# Tuning an antibody against uracil phosphoribosyltransferase

Our target was a bacterial uracil phosphoribosyltransferase, or possibly one domain of it.

Target sequence: MKKLIVTRHPALVEYLRQLDLVDSSAEVVTHATPDKVAGRHVYGVLPHHLSCLCTAYTEVPLLLPVELRGHELTLAQVEQYAQPVQTYTVQIII

The site lay around its amino terminus and combined charged loops with short stretches of strand. Our binder was an antibody Fv, numbered sequentially along each chain.

Starting antibody: VH: QVQLQQSGAEVMKPGASVKISCKGTGYISLFDDDEWVKQRPGHGLERIGEILLAVGAANYNEKFRGKATFTADKSSKTAYMQLSSLTSEDSAVYYCAREASSHDYIAYWGQGTSVTVSS VL: DVLMTQTPLSLPVSLGDQASISCRSSQSLLDSSSSLYLEWYLQKPGQSPKLLIYKVSDRASGVPDRFSGSGSGTDFTLKISRVEAEDLGVYYCFQDYGAYKTFGGGTKLEIK

A model of the two together, with the target as the first chain:
């Protein structure tokens, strides 16, 4: 599976490398499209209509304090506020 | 070094099912992702699909949906492929293969497992 | 579905010749923001496939520099500058773009 990192936080990319989940060759984008995510292992935060297209979907939840929301994070801040990594398969149910 | 050992040759009757194993040894750097490839005698390579051993997430070539089923045992680094409702068209060599990096290029191949479906 | 068409199906050569194998995709493999995901494999007689080239032009470890890959868009080429006996076998291109992972039909490199 081709790995794709969807984030606007460069520190999150480095955090994923520290966890040995990706290497330096992994593609990074700040905005995901259906064609980009389909059939891939995506790391990041996606709406359900995109995450359901992934073969696998991995989140690093961040419980950020209000003053950090919308700001560029340092690696130390990602390490401090990151929650356990979770991997999902997401299915549409009608 | 990474090595992939597949289960031995199988001779099967039409309508039966067969399960092929692929055990990895050595270091696999990130996630264990196993590819399955079919090759009929005198034919080219045909991708069946892949499975992520860590969580069992699978992606199938549409041609093989319902024919092939992947399972995995992440602790033993073993992937399995079951082929159902066998016909003579399922007679082939089946390869497992595994990826080397986040680029997901196939660097490691098993020795192949011959499946023969006799009438 | 993405189709991968290889030409020629058979390529007879003399040892020391240059060889050229073509692979054509039914749709562009180039993403405006992404690397191309096109690979070449060699299957020698009685053996499992072996990776030669990834990312269109990058040689895998231990692959001699007489092998070179090139191409963009829909058209890709593998060249062998001087064919040796150990180079004989069937060559496959492999596209790995998005949800689509497809082998070409193969090209048999054989002695005249």
């Amino acid at each position: 599976m081709k790995k794709l990192i969807v984030t606007r936080h460069p520190a999150l990319v480095e955090y994923l490398r520290q966890l040995d989940l990706v290497d330096s060759s992994a593609e990074v984008v700040t905005h995901a499209t259906p064609d980009k995510v389909a059939g891939r292992h995506v790391y990041g935060v996606l709406p359900h209509h995109l995450s359901c297209l992934c073969t696998a979907y991995t989140e690093v939840p961040l419980l950020l304090p209000v003053e950090l929301r919308g700001h560029e994070l340092t690696l130390a801040q990602v390490e401090q506020y990151a929650q356990p990594v979770q991997t999902y398969t997401v299915q549409i149910i009608i | 070094q990474v090595q992939l050992q597949q289960s031995g040759a199988e001779v099967m009757k039409p309508g039966a099912s067969v399960k092929i194993s692929c055990k990895g040894t050595g270091y696999i750097s990130l996630f264990d992702d196993d590819e399955w490839v079919k090759q009929r005698p005198g034919h080219g390579l045909e991708r069946i699909g892949e499975i992520l051993l860590a969580v069992g997430a699978a992606n199938y070539n549409e041609k093989f949906r319902g024919k092939a089923t992947f399972t995995a045992d992440k602790s033993s680094k073993t992937a399995y492929m079951q082929l159902s409702s066998l016909t003579s068209e399922d007679s082939a060599v089946y390869y497992c293969a595994r990826e080397a990096s986040s680029h997901d290029y196939i660097a490691y191949w098993g020795q192949g497992t011959s499946v023969t479906v006799s009438s | 579905d993405v189709l991968m068409t290889q030409t020629p199906l058979s390529l007879p050569v003399s040892l020391g010749d240059q060889a050229s194998i073509s692979c054509r995709s039914s749709q562009s493999l180039l993403d405006s923001s992404s690397s191309l995901y096109l690979e070449w494999y060699l299957q020698k007689p009685g053996q499992s496939p072996k990776l030669l080239i990834y990312k269109v032009s990058d040689r895998a470890s231990g692959v001699p520099d007489r092998f070179s890959g090139s191409g963009s868009g829909t058209d890709f080429t593998l060249k062998i500058s001087r064919v040796e006996a150990e180079d004989l076998g069937v060559y496959y291109c492999f596209q790995d773009y998005g949800a689509y992972k497809t082998f070409g039909g193969g090209t048999k490199l054989e002695i005249k």

At the outset, heavy-chain Asp33, Glu50 and Glu99 hydrogen-bonded to the backbone of target Met1, while light-chain Glu39 and Asp96 formed salt bridges with target Lys2. Every structure and verdict here came from computation, and no affinity was measured. We compared each mutant with the reference, meaning the best design up to that point.

## 1. Heavy-chain Ala57Met and Ser102Gly

We began with heavy-chain Ala57Met, in CDR-H2, and Ser102Gly, in CDR-H3. The alanine rested against target Thr55, and the serine grazed target Lys3, Val22, Asp23 and Ser25. Versus the reference, this mutant was predicted to bind far worse. It had no reliable pose. Methionine may have been too long for its spot, but neither mutation was tested alone.

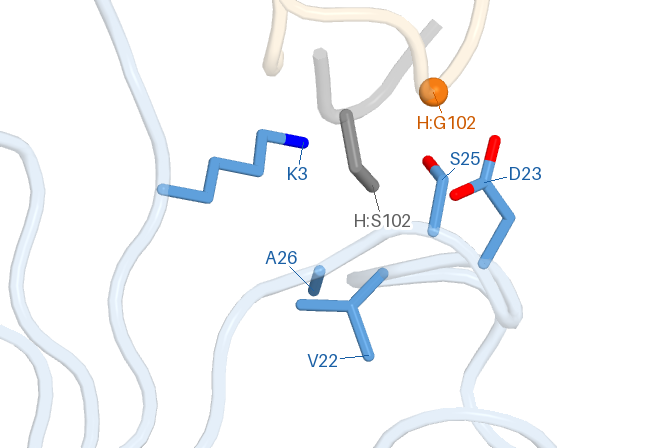
Heavy-chain Ser102Gly, laid onto the earlier pose near target Lys3, Val22, Asp23 and Ser25, with the old side chain gray, the new one orange and target residues blue. These views use one predicted model apiece and draw its polar contacts as dashes; the discussion ignores those that don't recur across predictions.

## 2. Heavy-chain Val55Tyr and Ala58Leu

Heavy-chain Val55Tyr and Ala58Leu enlarged a valine that leaned on target Thr87 and an alanine that brushed target Thr55. When we assessed this pair, modelled binding was weaker than the reference's. No convincing complex emerged. Crowding of CDR-H2 was plausible, though either mutation could have been responsible.

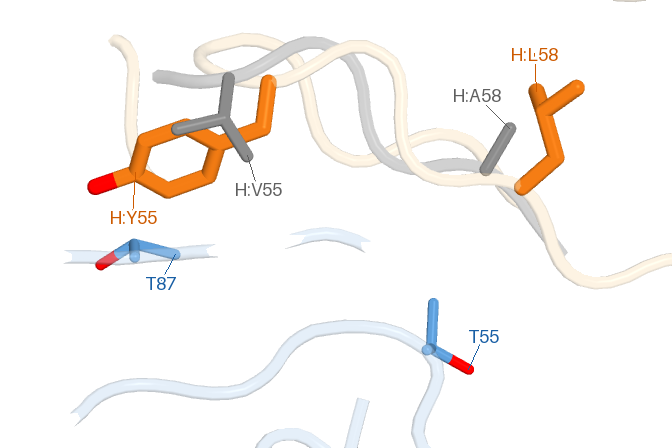
Heavy-chain Val55Tyr and Ala58Leu, with target Thr55 and Thr87.

## 3. Heavy-chain Val55Ser

Heavy-chain Val55Ser put a small polar residue in place of that same valine against target Thr87. Predicted affinity went down sharply, and the pose became uncertain. Threonine offers a methyl group for nonpolar contact, which valine probably used better than serine could.

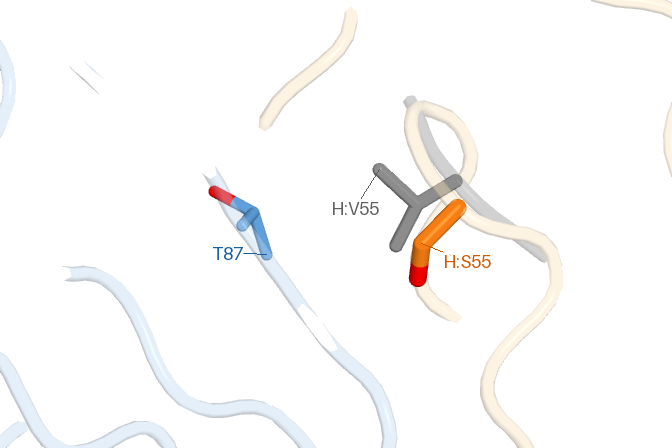
Heavy-chain Val55Ser, with target Thr87.

## 4. Heavy-chain Leu52Phe

Heavy-chain Leu52Phe changed a CDR-H2 leucine in light contact with target Met1, His41 and Ala56. The calculation flagged this mutant as probably looser than the reference. It could not be placed with confidence, perhaps because a rigid ring fitted poorly among those neighbours.

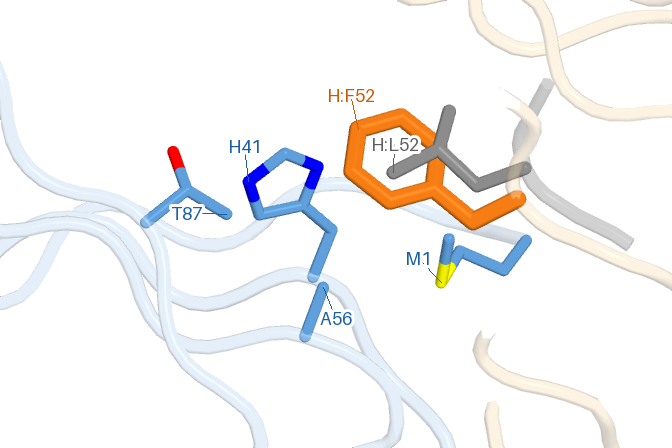
Heavy-chain Leu52Phe, with target Met1, His41, Ala56 and Thr87.

## 5. Heavy-chain Ser101Arg

Heavy-chain Ser101Arg replaced a CDR-H3 serine that only skimmed target Asp23. Against the reference, it was predicted to bind better, and it became the new reference.

The arginine lay against target Asp20 and formed a salt bridge with it, and heavy-chain Ser102 gained a hydrogen bond to the same aspartate. The pose shifted, costing contacts that included the salt bridge from light-chain Glu39 to target Lys2. A long, positive side chain seemed to suit this acidic loop, although the shift itself may have contributed.

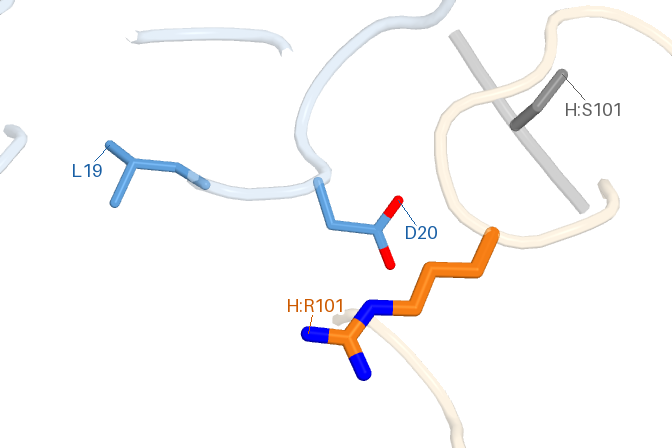
Heavy-chain Ser101Arg, with the old binder laid onto the new pose beside target Leu19 and Asp20.

## 6. Heavy-chain Ala57Thr and light-chain Ser32Tyr

Heavy-chain Ala57Thr altered the alanine against target Thr55, while light-chain Ser32Tyr altered a CDR-L1 serine just touching target Glu27. Computed binding for this combination was much weaker than the reference's, with no dependable pose. Enlarging heavy-chain Ala57 had again accompanied a loss, but again alongside another mutation, so it remained only a suspect.

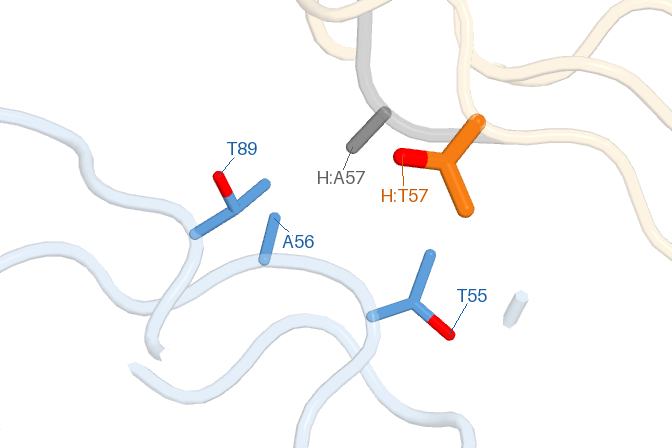
Heavy-chain Ala57Thr, with target Thr55, Ala56 and Thr89.

## 7. Light-chain Ala99Val

Light-chain Ala99Val changed a CDR-L3 residue with no consistent target contact. Predicted affinity fell. The valine only grazed target Ala38. Hydrogen bonds appeared elsewhere, but heavy-chain Asn59 lost its hold on target Thr55, suggesting that the added bulk nudged the antibody out of position.

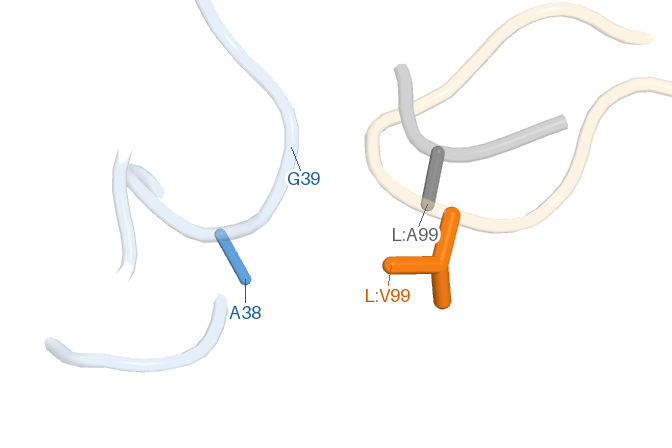
Light-chain Ala99Val, with target Ala38 and Gly39.

## 8. Heavy-chain Ser102Tyr

Heavy-chain Ser102Tyr replaced a serine now nestled against target Asp20, Leu21 and Val22. It hydrogen-bonded to Asp20 and paired backbone to backbone with target Asp23. The model marked this mutant as probably far looser than the reference, and found no settled pose. With the backbones so close, there was likely no room for a ring.

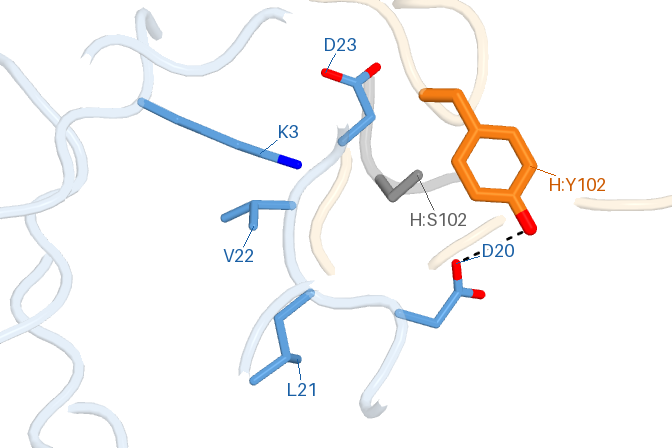
Heavy-chain Ser102Tyr, with target Lys3, Asp20, Leu21, Val22 and Asp23.

## 9. Light-chain Ala99Phe

Light-chain Ala99Phe put an aromatic ring where the alanine had no stable partner on the target. Compared with the reference, it was predicted to bind far worse, and its placement was unreliable. Valine had hurt and phenylalanine hurt more, which pointed to limited space here.

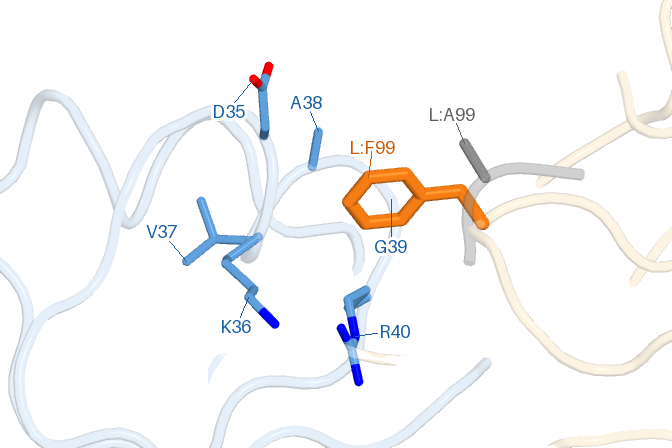
Light-chain Ala99Phe, laid onto the earlier pose beside target Asp35 through Arg40.

## 10. Heavy-chain Ser102Gly and light-chain Asp96Ala

Heavy-chain Ser102Gly removed the side chain lying along target Asp20 to Val22. Light-chain Asp96Ala changed a CDR-L3 residue that made a backbone hydrogen bond with target Lys2. This pair's modelled binding was stronger than the reference's, and we carried both mutations forward.

The glycine kept the backbone pairing with target Asp23, while the alanine only brushed target Lys2. Heavy-chain Leu52 gained contact with target Met1, and heavy-chain His103 a backbone hydrogen bond with target Lys3, although heavy-chain Arg101 lost its salt bridge. Smaller residues may have let the loops settle, but we could credit neither alone. The glycine's presence in mutant 1, with a different partner, showed how much context could matter.

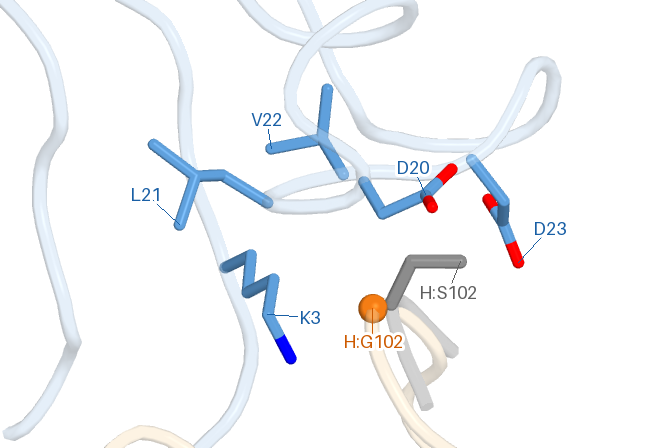
Heavy-chain Ser102Gly, with target Lys3, Asp20, Leu21, Val22 and Asp23.

## 11. Heavy-chain Asp104Glu

Heavy-chain Asp104Glu lengthened a CDR-H3 aspartate that lay against target Lys2 and Lys3, with a salt bridge to Lys3 and a hydrogen bond to its backbone. Predicted affinity went up, making this the reference.

The glutamate still touched Lys3 and bonded to its backbone, but lost the salt bridge and came near the like charge of target Asp23. Those local changes did not explain the gain. It may have come from elsewhere, as light-chain Ser32 now hydrogen-bonded to target Lys36 and light-chain Tyr97 met target Lys2.

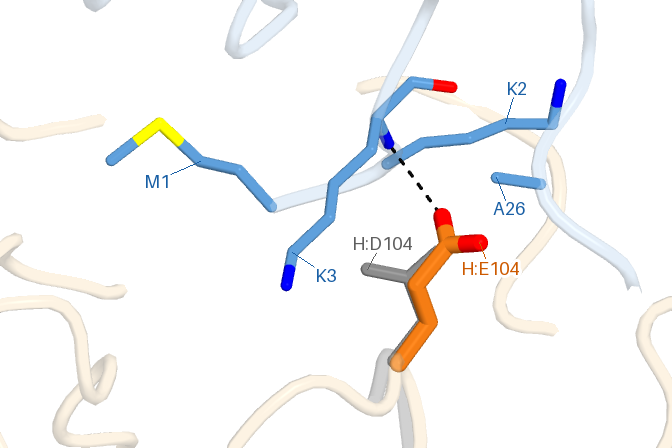
Heavy-chain Asp104Glu, with target Met1, Lys2, Lys3 and Ala26.

## 12. Heavy-chain Ala54Leu

Heavy-chain Ala54Leu enlarged a CDR-H2 residue without lasting target contact. The prediction flagged it as probably indistinguishable from the reference, so we kept the alanine. The leucine reached target Thr87, and heavy-chain Arg101 regained its salt bridge to target Asp20, yet neither brought an evident net benefit.

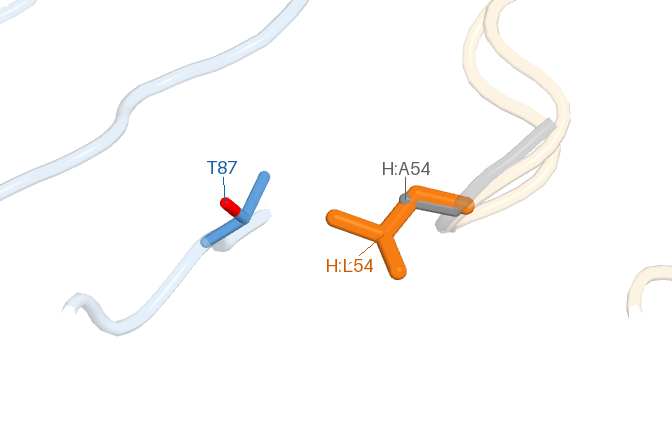
Heavy-chain Ala54Leu, with target Thr87.

## 13. Heavy-chain Ile51Arg

Heavy-chain Ile51Arg replaced another CDR-H2 residue that made no regular contact with the target. Versus the reference, it was predicted to bind far worse. The arginine found no partner either, and light-chain CDR-L1 lost contacts with target Glu27 and Val28. This isoleucine usually faces into the antibody domain, so a charge there may have distorted the binding surface.

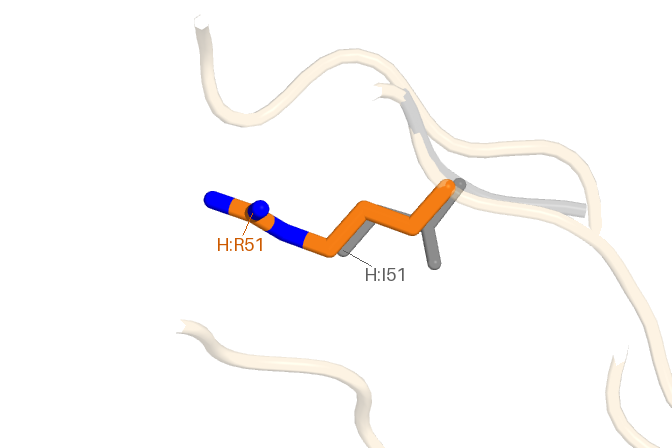
Heavy-chain Ile51Arg, with no target residue close enough to be drawn.

## 14. Heavy-chain Phe31Tyr

Heavy-chain Phe31Tyr added a hydroxyl to the CDR-H1 ring resting on target Leu21. Its computed binding was on par with the reference's, and we retained phenylalanine. The tyrosine preserved that contact and also touched target Thr87. The shared ring was probably what mattered.

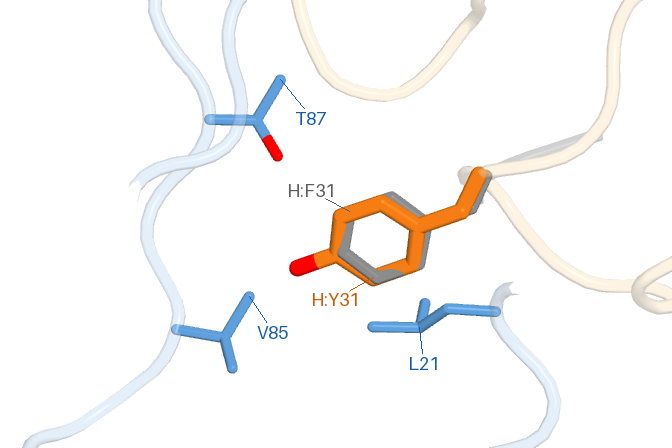
Heavy-chain Phe31Tyr, with target Leu21, Val85 and Thr87.

## 15. Heavy-chain Glu50Leu

Heavy-chain Glu50Leu replaced a glutamate that lay against target Met1 and hydrogen-bonded to its backbone. Predicted affinity dropped steeply. Leucine kept the contact but could not make the bond, and heavy-chain Asn59 let go of target Gly39 and Thr55. A free amino terminus is normally positive, which would explain a preference for an acid here.

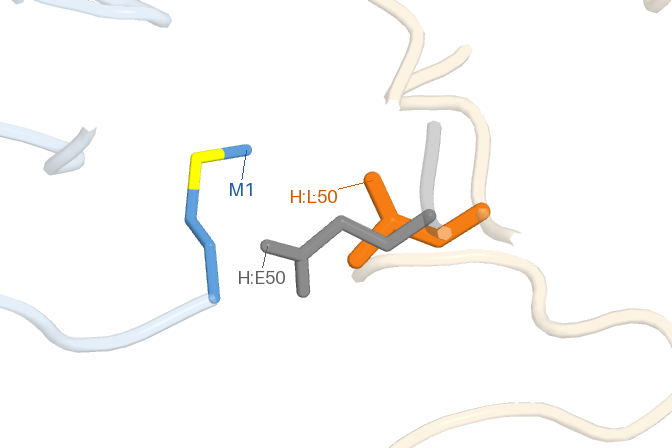
Heavy-chain Glu50Leu, with target Met1.

## 16. Heavy-chain Gly102Met

Heavy-chain Gly102Met gave a long side chain to the glycine whose backbone paired with target Asp23. The model marked it as probably much looser than the reference. The methionine spread across target Asp20, Leu21 and Val22 and made a backbone hydrogen bond with target Lys3, but the Asp23 pairing disappeared. As with tyrosine, bulk seemed to prevent the backbones from meeting.

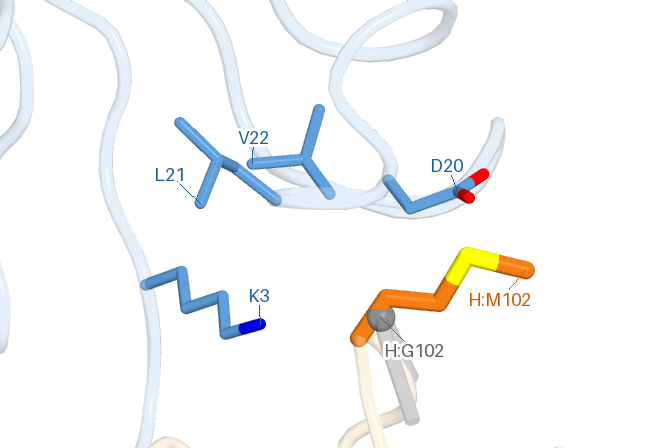
Heavy-chain Gly102Met, with target Lys3, Asp20, Leu21 and Val22.

## 17. Heavy-chain Val55Ser

Heavy-chain Val55Ser came up again, now with the valine touching both target Thr87 and Thr89. Against the reference, it was predicted to bind worse. Serine kept only the Thr87 contact, and heavy-chain Asn59 again lost target Gly39 and Thr55. Valine's branched, nonpolar shape probably helped to seat CDR-H2.

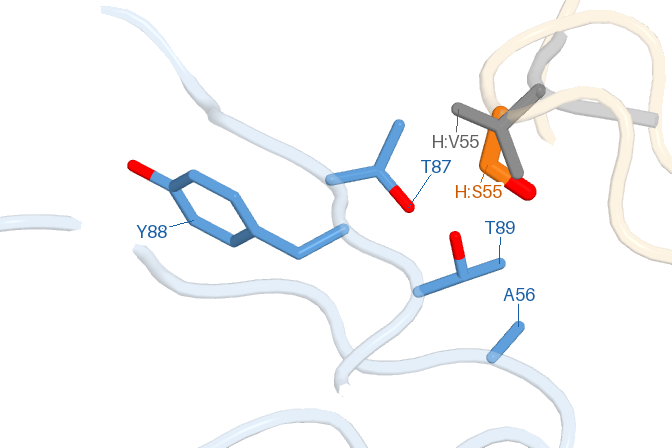
Heavy-chain Val55Ser, with target Ala56, Thr87, Tyr88 and Thr89.

## What this target wanted

The best design was mutant 11, carrying heavy-chain Ser101Arg, Ser102Gly and Asp104Glu with light-chain Asp96Ala. It had a confidently modelled interface and was predicted to bind far better than the start.

Final antibody: VH: QVQLQQSGAEVMKPGASVKISCKGTGYISLFDDDEWVKQRPGHGLERIGEILLAVGAANYNEKFRGKATFTADKSSKTAYMQLSSLTSEDSAVYYCAREARGHEYIAYWGQGTSVTVSS VL: DVLMTQTPLSLPVSLGDQASISCRSSQSLLDSSSSLYLEWYLQKPGQSPKLLIYKVSDRASGVPDRFSGSGSGTDFTLKISRVEAEDLGVYYCFQAYGAYKTFGGGTKLEIK

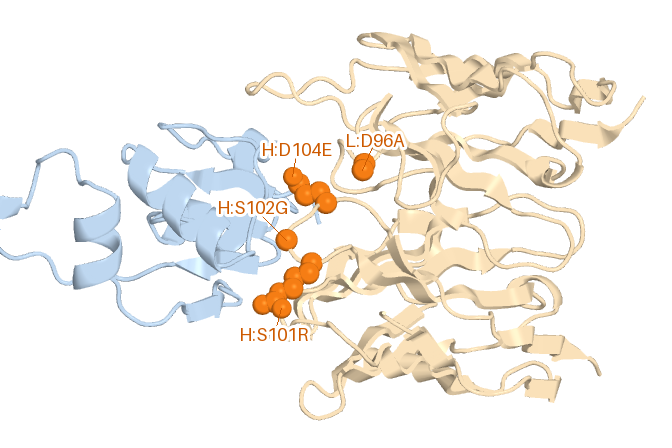
The final complex, with the target pale blue, the binder pale orange and the side chains that differ from the start as orange spheres.

The predictions favored acids around the target's amino terminus, with heavy-chain Asp33 and Glu50 at Met1 and heavy-chain Glu104 at Lys3. In CDR-H3, they favored a tiny residue at heavy-chain position 102, whose backbone could pair with target Asp23. Arginine beat serine at heavy-chain position 101, although its salt bridge did not persist.

They also favored an aromatic ring at heavy-chain position 31 against target Leu21, and modest nonpolar residues at heavy-chain positions 52 and 55, against target His41 and the Thr87 and Thr89 patch. Heavy-chain Asn59, though never mutated, lost target Thr55 in several mutants predicted to be weaker. Light-chain Asp31, Tyr37 and Tyr97 held target Lys2, while the CDR-L1 serines supplied hydrogen bonds around target Glu27.

The predictions argued against bulk at heavy-chain positions 52 and 102 and light-chain position 99, and against giving up heavy-chain Glu50, Ile51 or Val55. Overall, they favored close fit and backbone hydrogen bonds over simply adding contacts.